# Shaping a minibinder for a CdiI immunity domain

How can a helical binder cover greasy side chains while also satisfying the polar groups between them? This site on a CdiI immunity protein domain-containing protein from Actinomycetes mixes aromatic rings and prolines with acidic side chains and exposed loop backbone.

Target: MTADPRAELLAVFDDLRALLSQPDNDFSWSSWFGADDALAEVDEISAAIRAARTAADLPKFEIRSLFVPTGPVQEVSLSSGWGARFLTLADRCDAALEATS

Starting binder, 83 residues: MTLEELFEAFRYRLEKFFESAEEKGISPEELRERFENYTEASLEAMMSWAEANEDEGLTDDDYELIEEALEEAVEIYEERLAR

Folding the sequences together gives this model.
């Protein structure tokens, strides 16, 4: 378990943002229409994570909605060739969310 | 994660998809194409997840739930077209 799950969530989202910023991503099978949609949503959720004062304030459903199997991160990662990185991010995200319980 | 939790997340993502399409002014022709791609990818993800997480494979009830989720997606799409 991480000592600071909020800090770990932010680290996951920083890494995710970097991956989604790559110029060769394919968004065409995901719920995102392009990189601008993806980055805007990641930034919105990161801001909510930073603003949270307690675990109850964390946007846990919104975070999980990105990483679920039908979510846009998995789909973009497979379409864009970084599925292994997705698996690592998803594991880190799950562990951090579990630590907030 | 339960199949019900997966469907709740899917409904949320679907609403975000349609909200973004309105904000961007996506043409009806492009929206249909993207909706079909997105729902096809989502179906494949649901089936793969269910198969990986079921000891005995998918039950008839599991298939019905997945079918219902996709029918809801189509209903939302049609409502958005009708305004």
């Amino acid at each position: 378990m991480t000592a600071d799950p909020r800090a770990e969530l932010l680290a996951v989202f920083d890494d995710l943002r970097a991956l989604l910023s790559q110029p060769d991503n394919d968004f065409s099978w995901s719920s995102w229409f392009g990189a601008d949609d993806a980055l805007a949503e990641v930034d919105e959720i990161s801001a909510a994570i930073r603003a949270a004062r307690t675990a109850a304030d964390l946007p846990k459903f919104e975070i999980r909605s990105l990483f679920v199997p039908t979510g846009p991160v998995q789909e973009v990662s497979l379409s864009s060739g970084w599925g292994a990185r997705f698996l690592t991010l998803a594991d880190r995200c799950d562990a951090a969310l579990e630590a907030t319980s | 994660m339960t199949l019900e939790e997966l469907f709740e997340a899917f409904r949320y993502r679907l609403e975000k998809f349609f909200e973004s399409a309105e904000e961007k002014g996506i043409s009806p022709e492009e929206l249909r194409e993207r909706f079909e791609n997105y729902t096809e990818a989502s179906l494949e993800a649901m089936m793969s997840w269910a198969e990986a997480n079921e000891d005995e494979g998918l039950t008839d009830d599991d298939y019905e739930l997945i079918e219902e989720a996709l029918e809801e997606a189509v209903e939302i799409y049609e409502e958005r077209l009708a305004r």

All structures and outcomes here are computed rather than measured, with each effect reflecting how a prediction rates the interface.

Each mutant is built on the best design so far and compared with it, and its changes are carried forward only where stated. Target residues are labelled as such; all others belong to the binder.

## 1. S20->R

What happens to predicted binding if we go with S20->R?

Result: It is roughly unchanged. In helix 1, S20 touches target F33 and hydrogen-bonds to target D37. Arginine rests against both without that bond, which therefore seems dispensable.

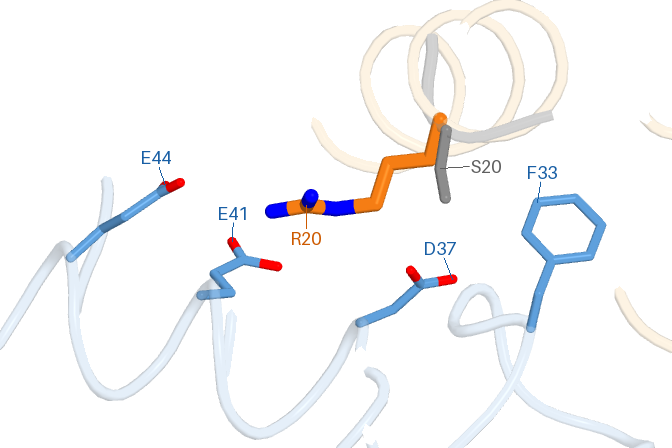
S20->R, with the old side chain gray, the new one orange, and target F33, D37, E41 and E44 blue. In every panel, a dashed line is a polar contact in that particular model; the text counts only contacts that most of the models share.

## 2. R34->I/S42->H

Is predicted binding lost with R34->I/S42->H?

Result: Yes, it declines sharply. R34, in helix 2, hydrogen-bonds to the backbone of target F27, S28 and W32. Isoleucine's side chain cannot donate such bonds and makes no lasting contact. H42 gains a hydrogen bond to target T70. Releasing the loop is the likelier cause, although the changes are not separated.

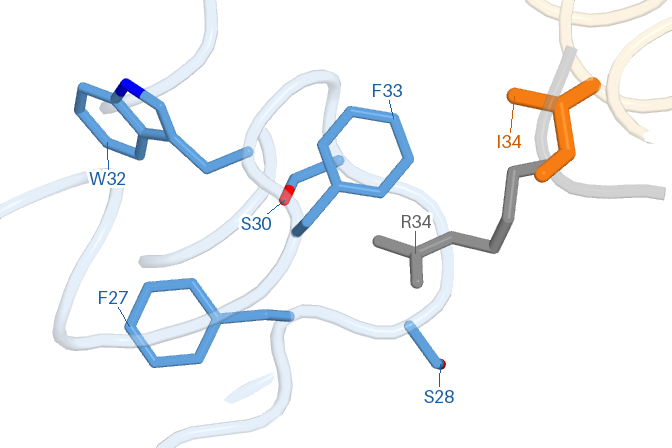
R34->I beside target F27, S28, W32 and F33.

## 3. A21->G

Compared with the best design so far, does A21->G improve predicted binding?

Result: No, it is on a par. Glycine removes the helix 1 methyl group that meets target F33. L31 now touches that ring, perhaps compensating.

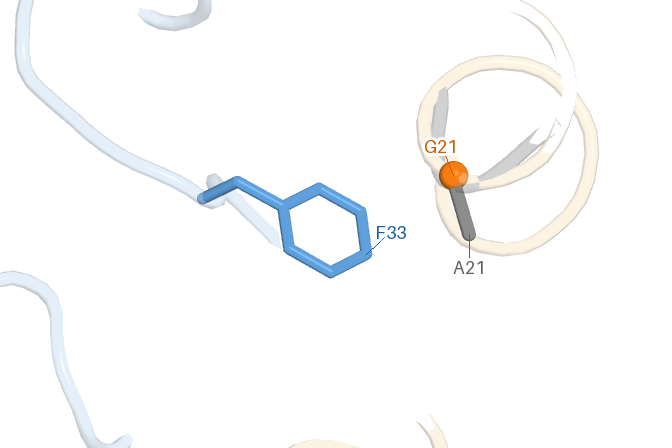
A21->G beside target F33.

## 4. N37->G/Y38->N

What happens to modelled binding with N37->G/Y38->N?

Result: It gets weaker. Helix 2 gives up the contact of N37 with target W29 and those of Y38 with target S30 and S31. N38 hydrogen-bonds to target E75, apparently too little recompense. Glycine may also loosen the helix.

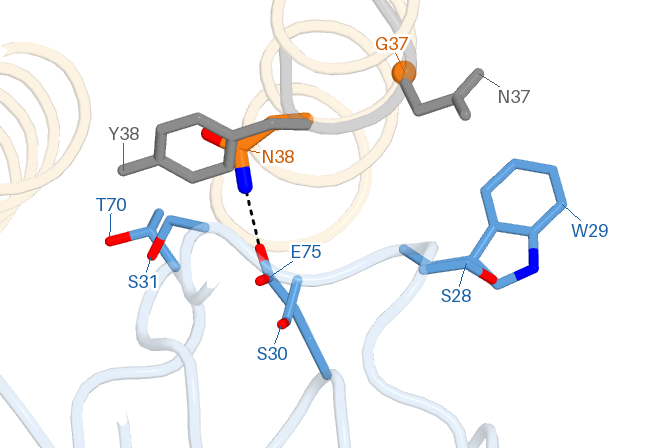
N37->G/Y38->N near target W29, S30, S31 and E75.

## 5. F10->L/A41->L

Does F10->L/A41->L cost any predicted binding?

Result: Yes, it declines. Position 10 still only grazes target T70, and position 41 still meets target W29 and E75. Elsewhere, L6 loses contact with target T70, and A9 with target V68. Either change might shift how the helices sit.

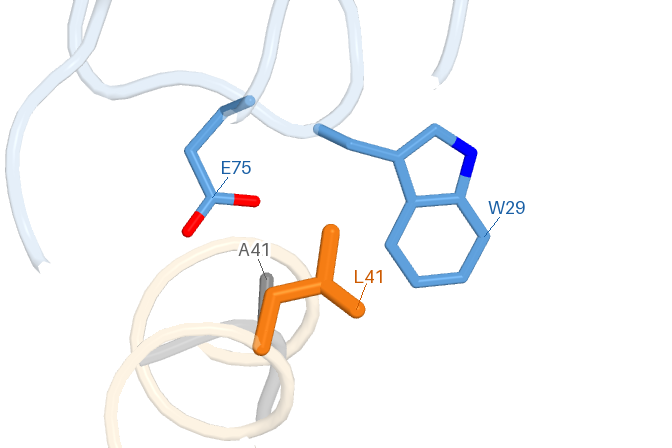
A41->L beside target W29 and E75.

## 6. A21->F/Y38->S

Is the A21->F/Y38->S mutant expected to bind better than the best design so far?

Result: No, predicted binding declines. Phenylalanine fails to keep alanine's contact with target F33, and F17 and S20 lose that ring too. Serine only brushes target S30 and S31, which tyrosine covers. Either loss of packing could be responsible.

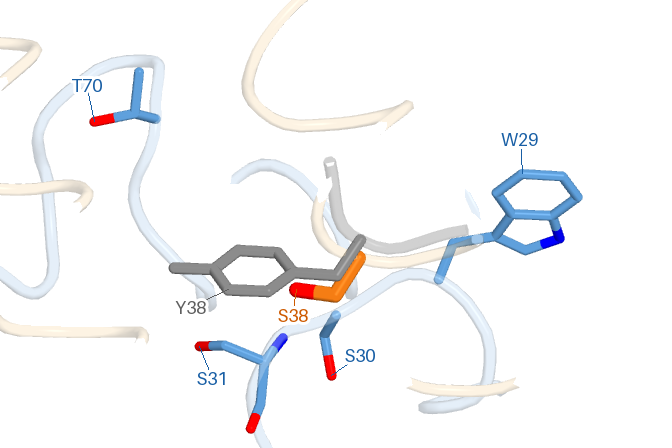
Y38->S near target W29, S30, S31 and T70.

## 7. E44->L/W49->F

What does E44->L/W49->F do to computed binding?

Result: Very little. In helix 2, position 44 makes no stable target contact with either side chain. Phenylalanine lies against target P69 as tryptophan does, so a smaller ring appears sufficient.

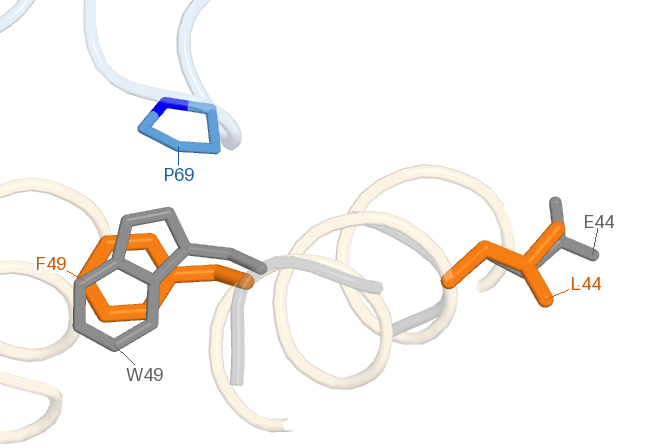
E44->L/W49->F with target P69.

## 8. R13->N

Is predicted binding lost with R13->N?

Result: No, it is gained, and this becomes the best design so far. R13, in helix 1, forms a salt bridge with target E41, hydrogen-bonds to target S65 and touches target P72. Asparagine makes just a hydrogen bond to the backbone of target S65. The contacts alone do not explain the gain; a short, neutral amide may fit more easily than a long, charged side chain.

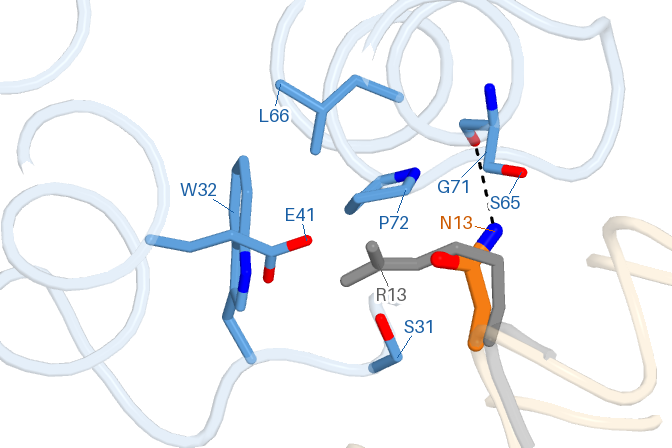
R13->N among target E41, S65, L66 and P72.

## 9. K24->P/R34->M

Against the best design so far, does K24->P/R34->M improve modelled binding?

Result: No, it declines. Proline removes salt bridges to target D36 and D37 and may distort the end of helix 1. Methionine keeps arginine's packing against target S28 and F33 but none of its backbone hydrogen bonds. Both polar losses could matter.

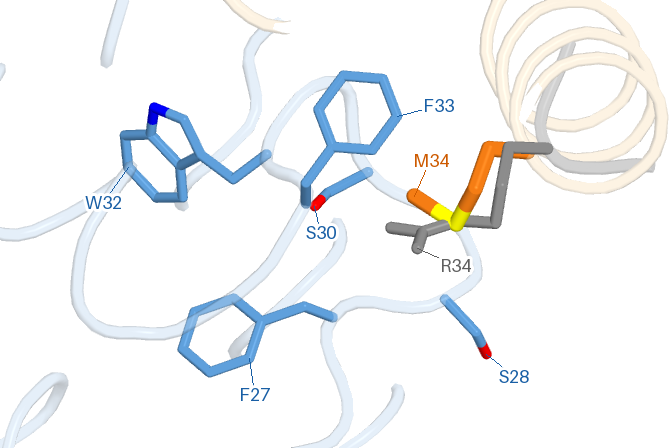
R34->M beside target F27, S28, W32 and F33.

## 10. Y77->F

What happens to predicted binding if we go with Y77->F?

Result: Nothing really. Neither ring at this helix 3 position engages the target consistently, so the hydroxyl has no evident interface role.

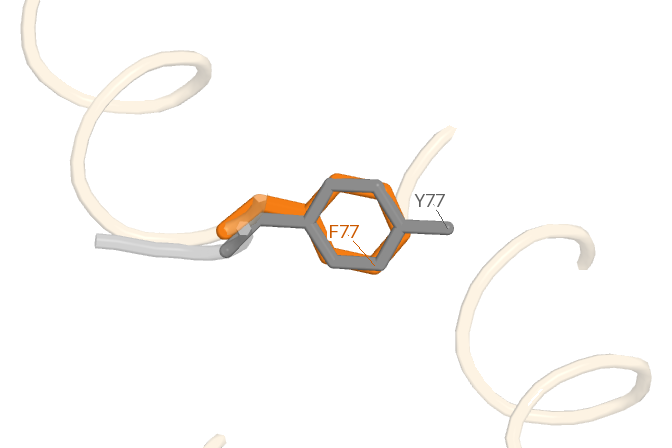
Y77->F, with no target residue near enough to draw.

## 11. A21->R/R34->A

Is computed binding lost with A21->R/R34->A?

Result: Yes, it declines. Alanine abandons the contacts of R34, while R21 hydrogen-bonds to the backbone of target S30, S31 and W32. F17 and S20 also lose target F33. An arginine reaching the loop from helix 1 seems an inadequate substitute.

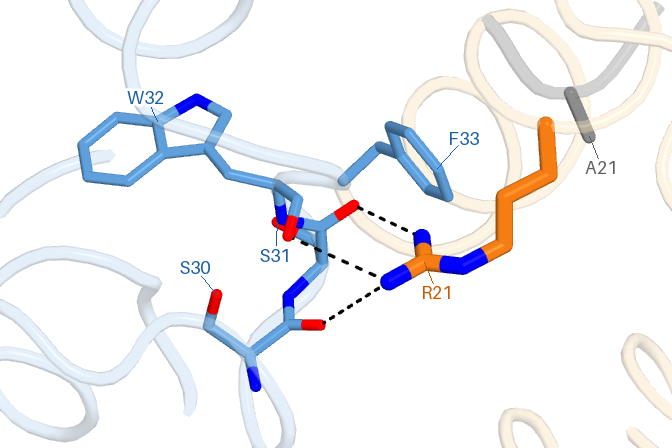
A21->R beside target S30, S31, W32 and F33.

## 12. L6->N/N37->D

Is L6->N/N37->D predicted to bind better than the best design so far?

Result: No, it fares worse. L6, in helix 1, covers target V68, P69 and T70, whereas asparagine reaches only the proline. D37 still touches target W29. A polar amide probably suits the greasy patch poorly, though the new charge at 37 may contribute.

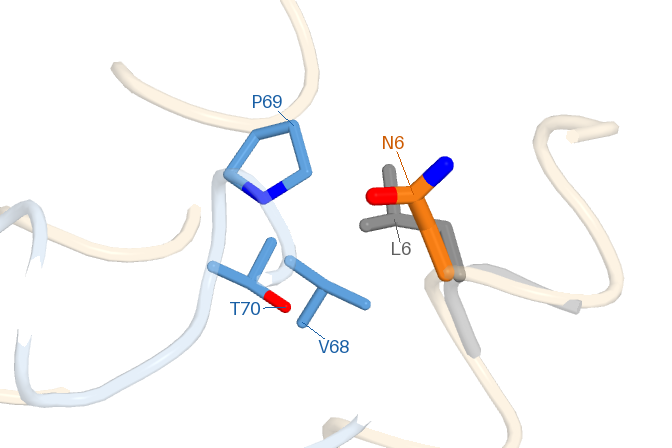
L6->N beside target V68, P69 and T70.

## 13. K24->R/Y77->L

How does modelled binding respond to K24->R/Y77->L?

Result: It stays about level. Arginine keeps the salt bridge to target D37, merely touches target D36 and leaves target F33. Position 77 remains outside the interface. Conserving the positive charge may explain the tolerance.

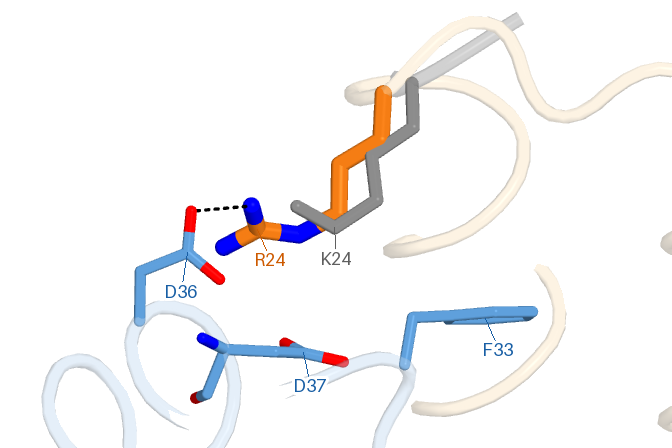
K24->R beside target F33, D36 and D37.

## 14. L31->V

Does predicted binding suffer with L31->V?

Result: No, it is preserved. L31, in helix 2, only skims target F33 in this design, and the shorter valine falls out of contact. Nearby contacts rearrange with little net effect.

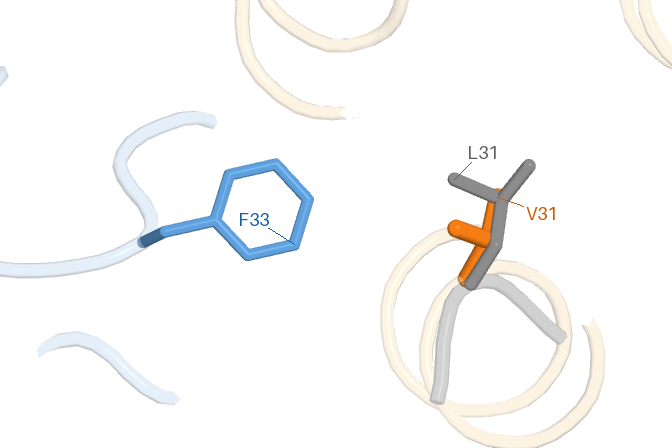
L31->V near target F33.

## 15. A9->F/K24->R

Compared with the best design so far, does A9->F/K24->R improve predicted binding?

Result: Yes, it improves, and both changes are kept. A9, in helix 1, touches target S65 and V68; phenylalanine also reaches target F61 and R64. R24 retains salt bridges to target D36 and D37. The ring's wider coverage is the likelier cause, since mutant 13 includes K24->R without a gain, but neither change is tested alone.

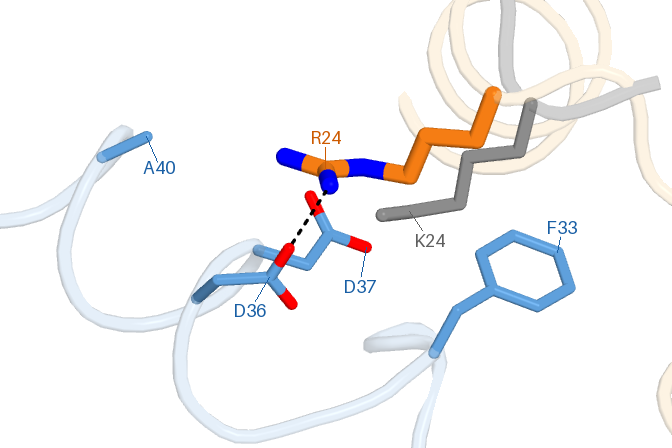
K24->R near target F33, D36, D37 and A40.

## 16. F7->L/W49->F

What happens to computed binding with F7->L/W49->F?

Result: It improves, and both changes are kept. Position 7, in helix 1, has no persistent target contact before or after. F49 meets target P69 more lightly than tryptophan, while E40 gains contact with target W29. These shifts do not clearly explain the gain, and mutant 7 includes W49->F without one.

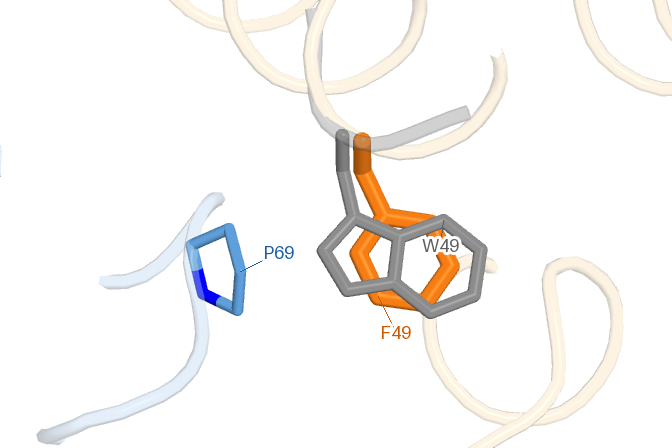
W49->F beside target P69.

## The resulting design

Mutant 16 is the best overall. It carries F7->L/A9->F/R13->N/K24->R/W49->F and is predicted to bind far better than the start, with a confidently modelled interface.

Final binder: MTLEELLEFFRYNLEKFFESAEERGISPEELRERFENYTEASLEAMMSFAEANEDEGLTDDDYELIEEALEEAVEIYEERLAR

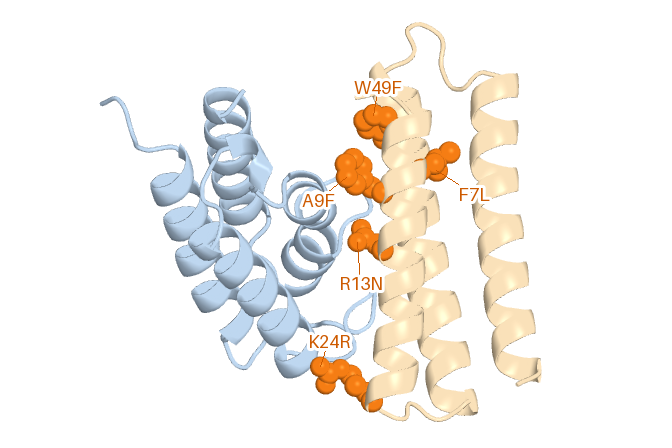
The final complex, with the target pale blue, the binder pale orange and side chains that differ from the start as orange spheres.

## What this target wants

Along helix 1, the predictions favor hydrophobic cover: leucine at 6 over target V68, P69 and T70, and probably an aromatic ring at 9 reaching target F61. At 13 they prefer asparagine, bonded to the backbone of target S65, over arginine, the only gain traced to a single change. At 24, either lysine or arginine suits target D36 and D37.

Along helix 2, they favor arginine at 34 to hydrogen-bond to the target loop's backbone, with N37, Y38 and a small A41 covering target W29, S30 and S31. Phenylalanine suffices at 49, and positions 20, 31 and 77 tolerate the changes tried.

The predictions disfavor designs with a nonpolar residue at 34, a small one at 38, a bulky one at 21 or 41, a polar one at 6, or proline at 24. Each warning comes from paired changes and remains an inference. The best supported is to keep R34, since every mutant that replaces it is predicted to bind more weakly.